# Nanobody variants against an archaeal RPC82-related helix-turn-helix protein

A leucine on one helix of the target stands out at this site, ringed by side chains from both the framework and CDR3 of the starting nanobody. The target is the RNA polymerase III subunit RPC82-related helix-turn-helix domain-containing protein of a Candidatus Bathyarchaeota archaeon.

Target sequence: MEQLKKITNMDKVTLALLLEEGKARISDIQFHVTLSRRQIRSALTTLVHQEMVIYETSTANYMLI

Starting nanobody: EVQLVESGGGLVQPGGSLTLSCAASGFTFSDLLVAWYRQAPGKKRELVAFIKEDGDTGYMDSVKGRFTISRDNAKNSVYLQMNSLRAEDTAVYYCAAVSRVLKLHSWGQGTLVTVSS

Co-folded model of the target and the binder:
Amino acid sequence: MEQLKKITNMDKVTLALLLEEGKARISDIQFHVTLSRRQIRSALTTLVHQEMVIYETSTANYMLI
Amino acid sequence: EVQLVESGGGLVQPGGSLTLSCAASGFTFSDLLVAWYRQAPGKKRELVAFIKEDGDTGYMDSVKGRFTISRDNAKNSVYLQMNSLRAEDTAVYYCAAVSRVLKLHSWGQGTLVTVSS
């Protein structure tokens, strides 16, 4: 049985952040991906935990480091 | 620090081919996710293709089957082979990279591709 290689939700969100020049709100990311807001938030939470993304509470922006 | 340099842009006729290169310096290339974006005059930047650290790739629908992204870790380079070029492919092409190891991202300066008769 062959498994197709799969782009992850974290990859999709990372590429969307790059498209937004490294900084975006969830609503901005949603325009670039076919993910729900919940899926985007989950991917961002994981990226923050991995220290690849920083959340800025004053602007609600997620920033790729 | 991470530096990315694009090259290979130029003027080409419709139906022609061109190979873009993105050379990285200052780090271990095998740890990078690398993507090509493009921006046509008066339009927003859009994702064209990407290649992951493990070699997995993806393409936007309009270039699928015409463009091929590849990496050569020994040369610290990523390539975008563009075939069957069309006028609508005219744009400045940028490479970008993300490193989980270095915890950074970087952009190149861009290389112009013009597809015209």

Numbering is sequential along each chain and follows no antibody scheme. That leucine is target L18, met by binder Y37, A96, V98, H105 and W107. All structures and binding effects here are computed rather than measured, and may be mistaken.

## 1. K103H

Carrying K103H, the binder is about unchanged in predicted binding. In CDR3, the lysine rests against target E51 and I65 and forms a salt bridge with E51. Histidine gives up the bridge and I65, but reaches target M52 and hydrogen-bonds to the backbone of Q50 and E51. The trade appears even, and the start remains the working design.

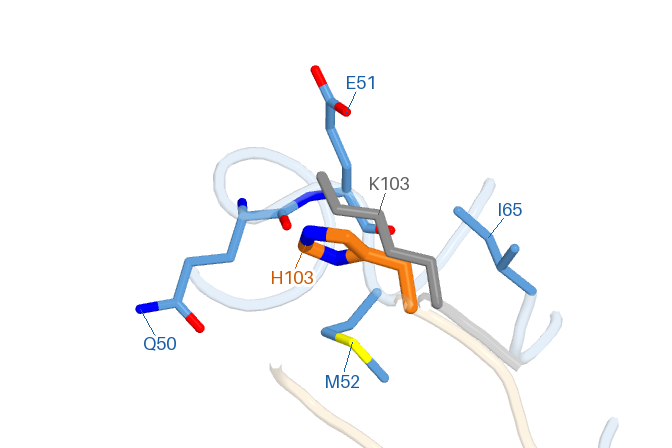
K103H beside target Q50, E51, M52 and I65, with the old side chain gray, the new one orange and target residues blue. In every panel, a dashed line is a polar contact in that particular model; some don't hold up in repeat predictions, and the text doesn't count them.

## 2. L32A/K103P/L104S/H105W

I'd call L32A/K103P/L104S/H105W a predicted winner for binding. In CDR3, W105 keeps the histidine's contacts with target L18 and L64 and extends to E21 and G22, losing a hydrogen bond to the I65 backbone. P103 keeps target I65 but drops E51. Position 104 only grazes the target before and after, and CDR1 position 32 has no lasting contact.

Elsewhere, binder L33 now meets target T14 and L15, and binder W107 hydrogen-bonds to the L18 backbone. Broader packing may explain the gain, though no single edit can claim it. All four enter the working design.

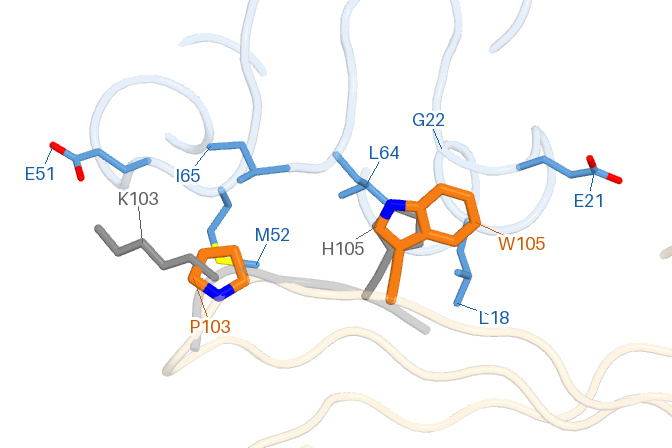
H105W and K103P with target L18, E21, G22, E51, L64 and I65.

## 3. D56E/Y59V/A97L/W105K

With D56E/Y59V/A97L/W105K, predicted binding suffers badly, and the binder cannot be placed reliably. A flexible, charged lysine replaces the ring lying across target L18 and L64, which is one plausible cause. The other edits confound that reading: binder D56 touches target K6 and binder A97 grazes L18, although Y59 has no stable partner.

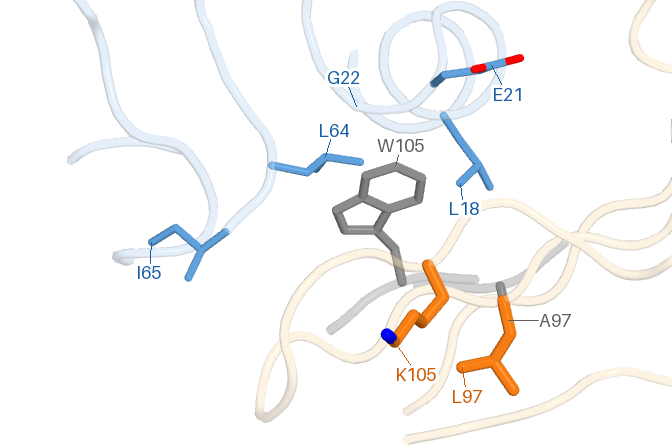
W105K and A97L overlaid on the earlier pose, near target L18, E21, G22 and L64.

## 4. R100W

According to the structural model, R100W decreases binding. Both side chains at this CDR3 position lie against target M52, so the contacts do not explain the loss. Arginine pairs with target D11 in the starting design, hinting that its charge helps, but that bridge is not seen in the current working design.

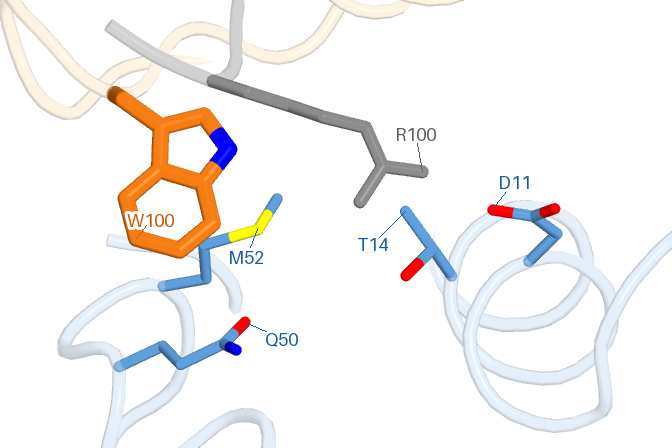
R100W among target D11, T14, Q50 and M52.

## 5. L33I/R100P/S104L/W105H

Under L33I/R100P/S104L/W105H, the interface is expected to become far weaker, and no dependable complex emerges. Positions 104 and 105 return to their starting residues. Isoleucine changes the shape presented to target T14 and L15, while proline replaces the arginine on target M52 and constrains the CDR3 backbone. Either could disturb the fit, but the effects cannot be separated.

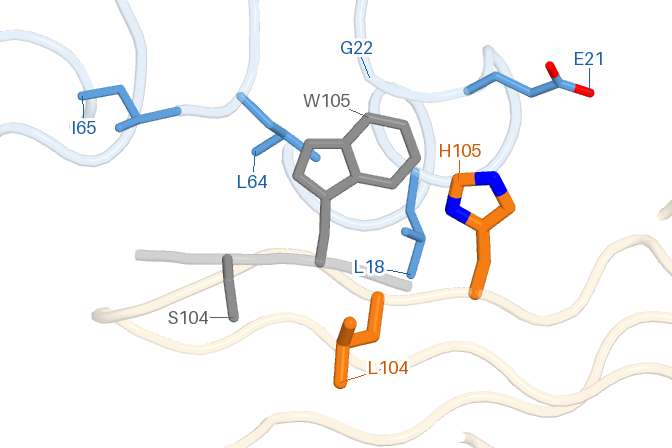
W105H and S104L overlaid on the earlier pose, near target L18, L64 and I65.

## 6. F50H

After F50H, the binder shows a large loss in predicted affinity and has no well-defined placement. In CDR2, F50 covers target I7 and L15. Histidine is smaller and more polar, and probably a poor partner for those two aliphatic side chains.

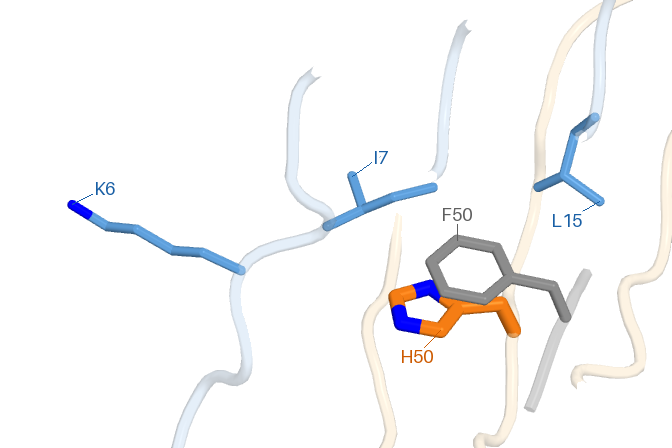
F50H facing target K6, I7 and L15.

## 7. D56Y

Carrying D56Y, the binder improves on the working design in predicted binding. The CDR2 aspartate touches only target K6, whereas tyrosine lies along K5, K6 and I7. A ring plausibly suits this loop because lysines offer long hydrocarbon stems as well as charge.

In the binder framework, R45 trades its packing against target L19 for a hydrogen bond to that residue's backbone and a salt bridge with E21. The working design takes Y56.

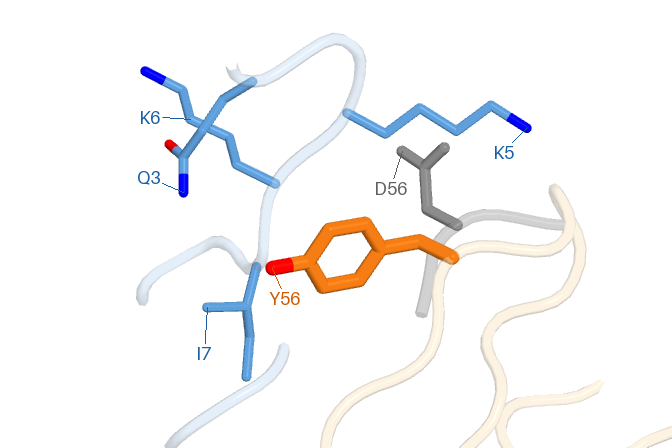
D56Y alongside target Q3, K5, K6 and I7.

## 8. D54N/A97V/V98I/S104R

I'd call D54N/A97V/V98I/S104R a heavy loser in predicted binding, with no trustworthy bound arrangement. In the working design, V98 fits against target T14, L18 and L64, and A97 skims L18, so enlarging both may crowd the helix. Binder D54 and S104 hydrogen-bond through their backbones to target K5 and I65, respectively, which says little about their side-chain needs.

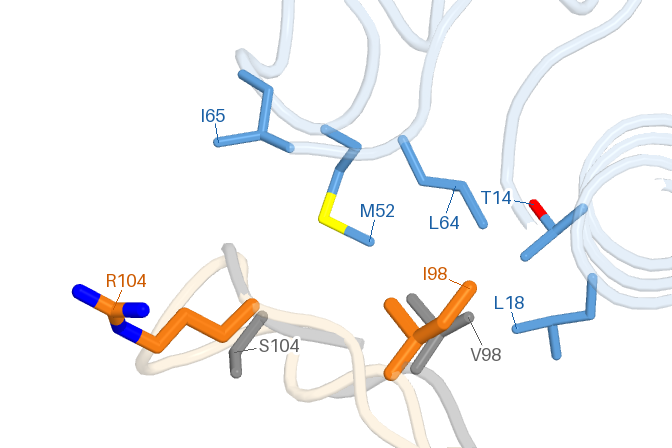
V98I and S104R with target T14, L18, M52, L64 and I65.

## 9. Y56W

With Y56W, modelled binding suffers severely. Tryptophan keeps target K5 and K6 and adds a hydrogen bond to the K5 backbone, but loses I7. Among other shifts, binder R100 gains target Q50 and M52 while losing a salt bridge to D11 that the working design now has. The larger ring may seat the whole binder differently.

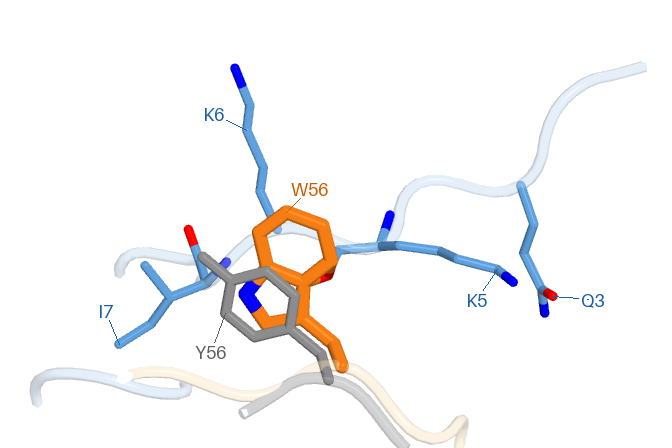
Y56W alongside target Q3, K5, K6 and I7.

## 10. A96R

According to the structural model, A96R decreases binding. The alanine sits at the base of CDR3 against target L18. Arginine keeps that contact, adding hydrogen bonds to the L18 and L19 backbone and a salt bridge with E21. However, binder W107 loses its packing against L18, and binder P103 leaves I65. The added polar bonds apparently fail to repay the displaced packing.

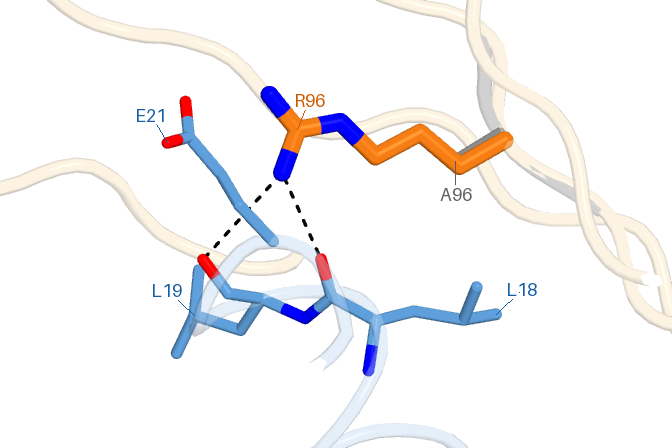
A96R beside target L18, L19 and E21.

## 11. Y56F

Under Y56F, the interface is predicted to weaken. Phenylalanine still meets target K5, K6 and I7, while binder R45 exchanges its hydrogen bond to target L19 for packing and eases away from E21. The tyrosine hydroxyl seems to matter, but the local contacts do not show why.

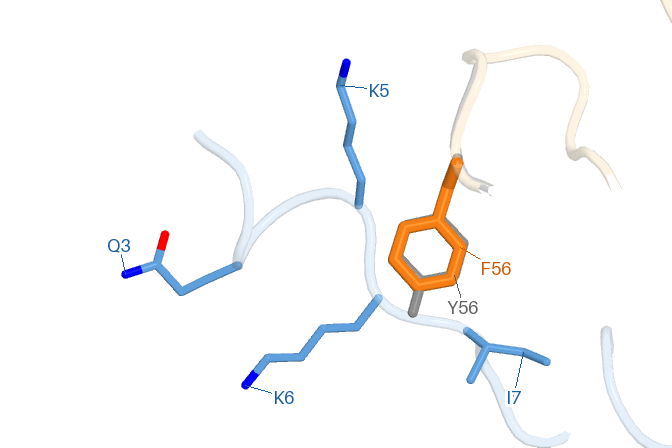
Y56F alongside target Q3, K5, K6 and I7.

## 12. W105E

After W105E, computed affinity falls far below that of the working design, and no credible complex remains. The tryptophan spans target L18, E21, G22 and L64 and hydrogen-bonds to the L64 backbone. Glutamate would put a negative charge beside two leucines and an acid, probably costing nonpolar cover and adding repulsion.

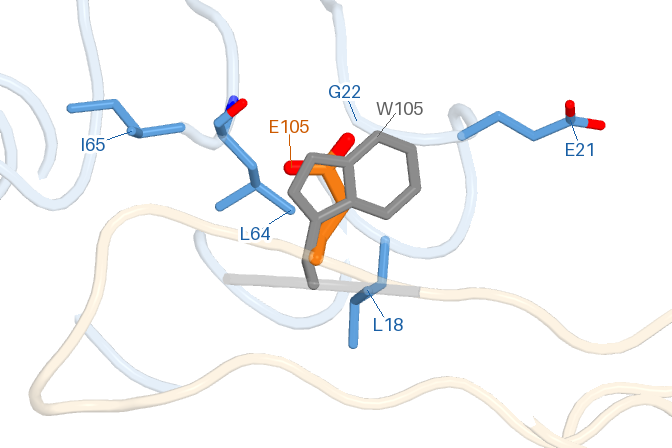
W105E overlaid on the earlier pose, near target L18, E21, G22 and L64.

## 13. L33Y/K52F/A96V/R100Y

Carrying L33Y/K52F/A96V/R100Y, the binder is greatly impaired in predicted binding, and its position is uncertain. Binder K52, in CDR2, and R100 both form salt bridges with target D11, which aromatic replacements cannot do. The other edits add bulk against target T14, L15 and L18. Lost charge pairing and crowding are both plausible causes.

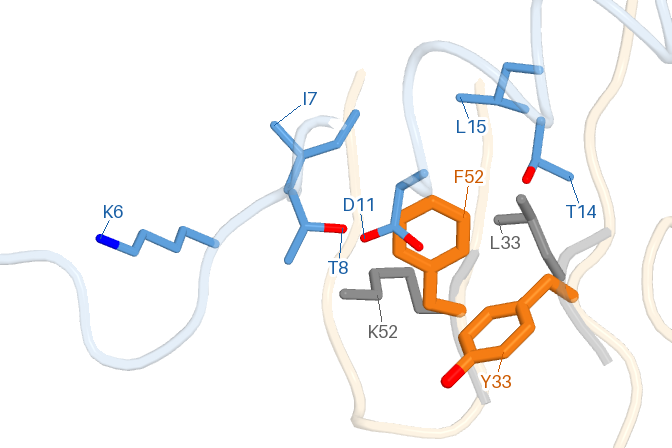
K52F and L33Y overlaid on the earlier pose, near target K6, D11, T14 and L15.

## 14. Y56D/V101L/L102R/W105H

I'd call Y56D/V101L/L102R/W105H a loser for modelled binding. D56 no longer holds the target loop from K5 to I7. H105 keeps target G22 and L64 and bonds to the I65 backbone, but leaves L18 and E21. Binder positions 101 and 102 have no persistent contact in either form. Given variant 7, losing the tyrosine probably contributes.

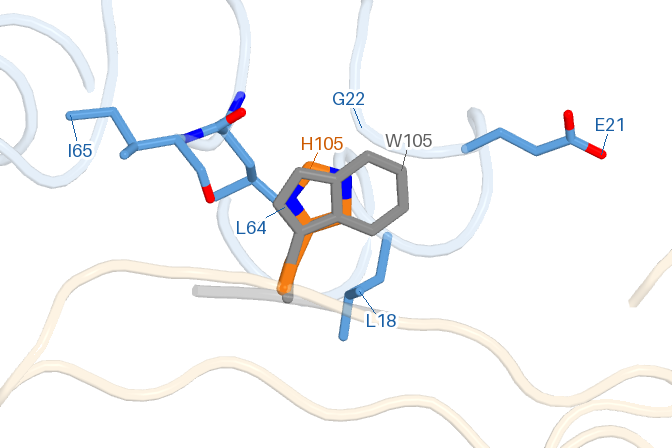
W105H with target L18, E21, G22, L64 and I65.

## 15. W105H

With W105H alone, predicted binding is essentially unaffected. Histidine gives up target E21 and G22 but covers L18 and L64, and hydrogen-bonds to the backbone of I65 instead of L64. Either ring appears adequate, which cautions against crediting tryptophan alone for variant 2. The working design keeps W105.

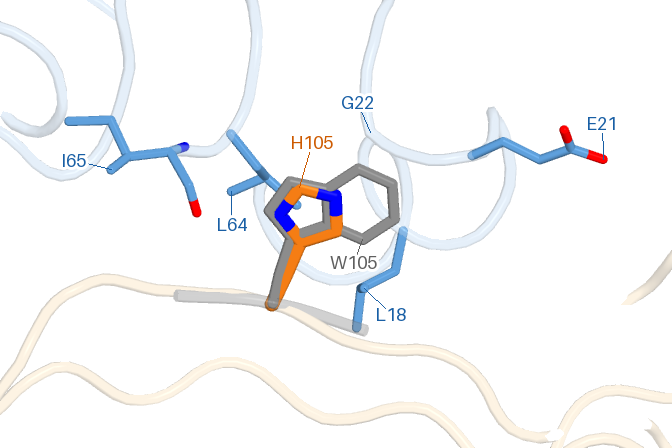
W105H among target L18, E21, G22, L64 and I65.

## 16. F50Y/D54A/Y56F/S104D

According to the structural model, F50Y/D54A/Y56F/S104D sharply decreases binding, leaving the complex unresolved. Y56F is already unfavorable alone, and F50Y brings a hydroxyl toward nonpolar target I7 and L15. The edits at binder 54 and 104 could also disturb backbone bonds to target K5 and I65. Each edit's share is unknown.

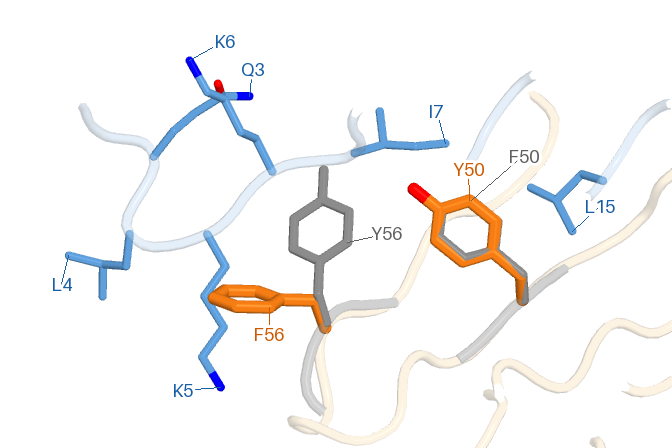
Y56F and F50Y overlaid on the earlier pose, near target K5, K6, I7 and L15.

## 17. S99N

Under S99N, the interface is predicted to become much stronger. Serine and asparagine both merely brush target M52, so direct contact does not explain the gain. Nearby, binder R100 and P103 settle against M52, and binder W107 takes over from R45 in packing against target E21. Asparagine may favor a better-fitting CDR3 shape. It joins the working design.

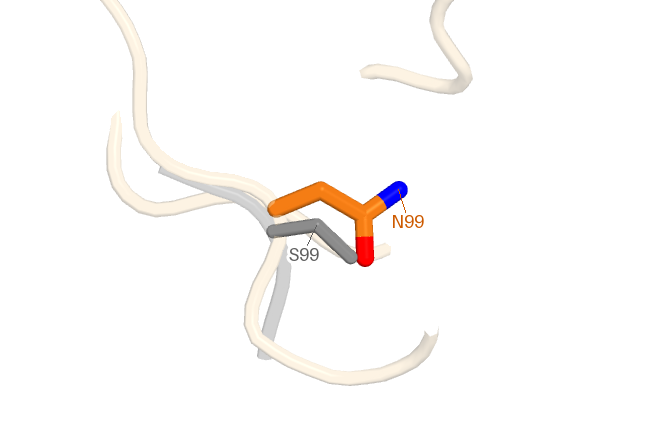
S99N, with no target residue close enough to be drawn.

## 18. L33F/K52D/R100K/S104N

After L33F/K52D/R100K/S104N, the binder shows a steep loss in expected affinity and finds no reliable seat. K52 pairs with target D11 and hydrogen-bonds to the K6 backbone, so aspartate there would set acid against acid. That is a likely cause, though not isolated. F33 also adds bulk at target T14 and L15, K100 keeps its charge with a shorter reach, and position 104 lies at the fringe by target I65.

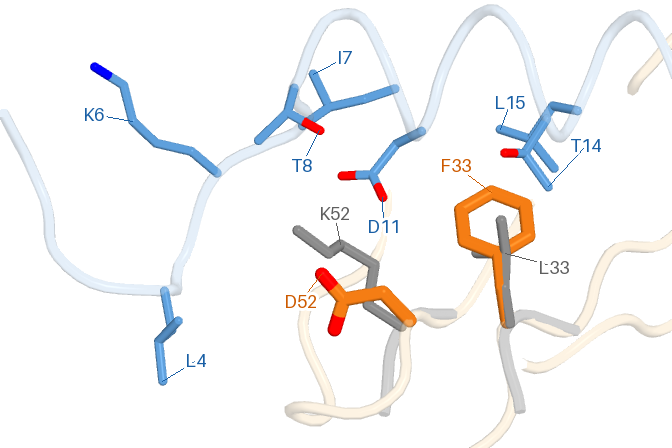
K52D and L33F overlaid on the earlier pose, near target K6, D11, T14 and L15.

## The resulting design

The best design overall is variant 17, which carries L32A/D56Y/S99N/K103P/L104S/H105W and is predicted to bind far better than the start, with a confidently modelled interface.

Final sequence: EVQLVESGGGLVQPGGSLTLSCAASGFTFSDALVAWYRQAPGKKRELVAFIKEDGYTGYMDSVKGRFTISRDNAKNSVYLQMNSLRAEDTAVYYCAAVNRVLPSWSWGQGTLVTVSS

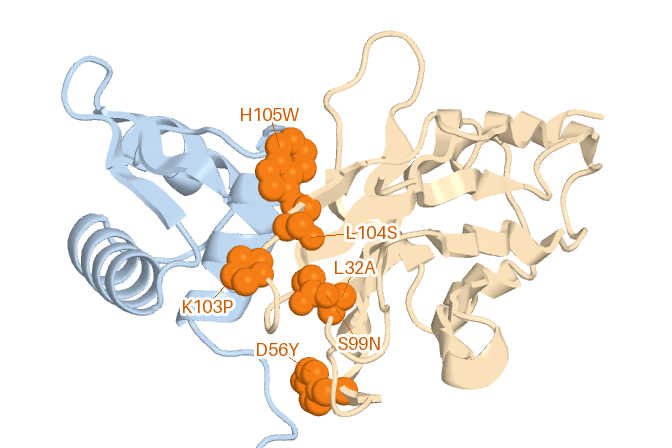
The whole final complex, with the target pale blue, the binder pale orange and side chains that differ from the start as orange spheres.

## What this target wants from a binder

The predictions favor nonpolar cover for target L15, L18 and L19, supplied by binder L33, Y37, L47, F50, A96, V98, W105 and W107. Within that core they prefer phenylalanine to histidine at 50 and small alanine to arginine at 96. Position 105 does well with a ring across target L18 and L64, either tryptophan or histidine.

Around the core, they favor tyrosine at binder 56 for the target loop from K5 to I7, ahead of aspartate, phenylalanine and tryptophan. Asparagine is preferred to serine at binder 99, apparently for an indirect reason. The best model also keeps binder K52 and R100 opposite target D11, and binder R45 opposite target E21, although only R100 among these is tested alone.

The predictions argue against an acid at 105 and against trading core packing for extra polar bonds. Less firmly, because the evidence comes from combined edits, they discourage bulkier residues at 33, 97 and 98 and loss of the positive charge at 52.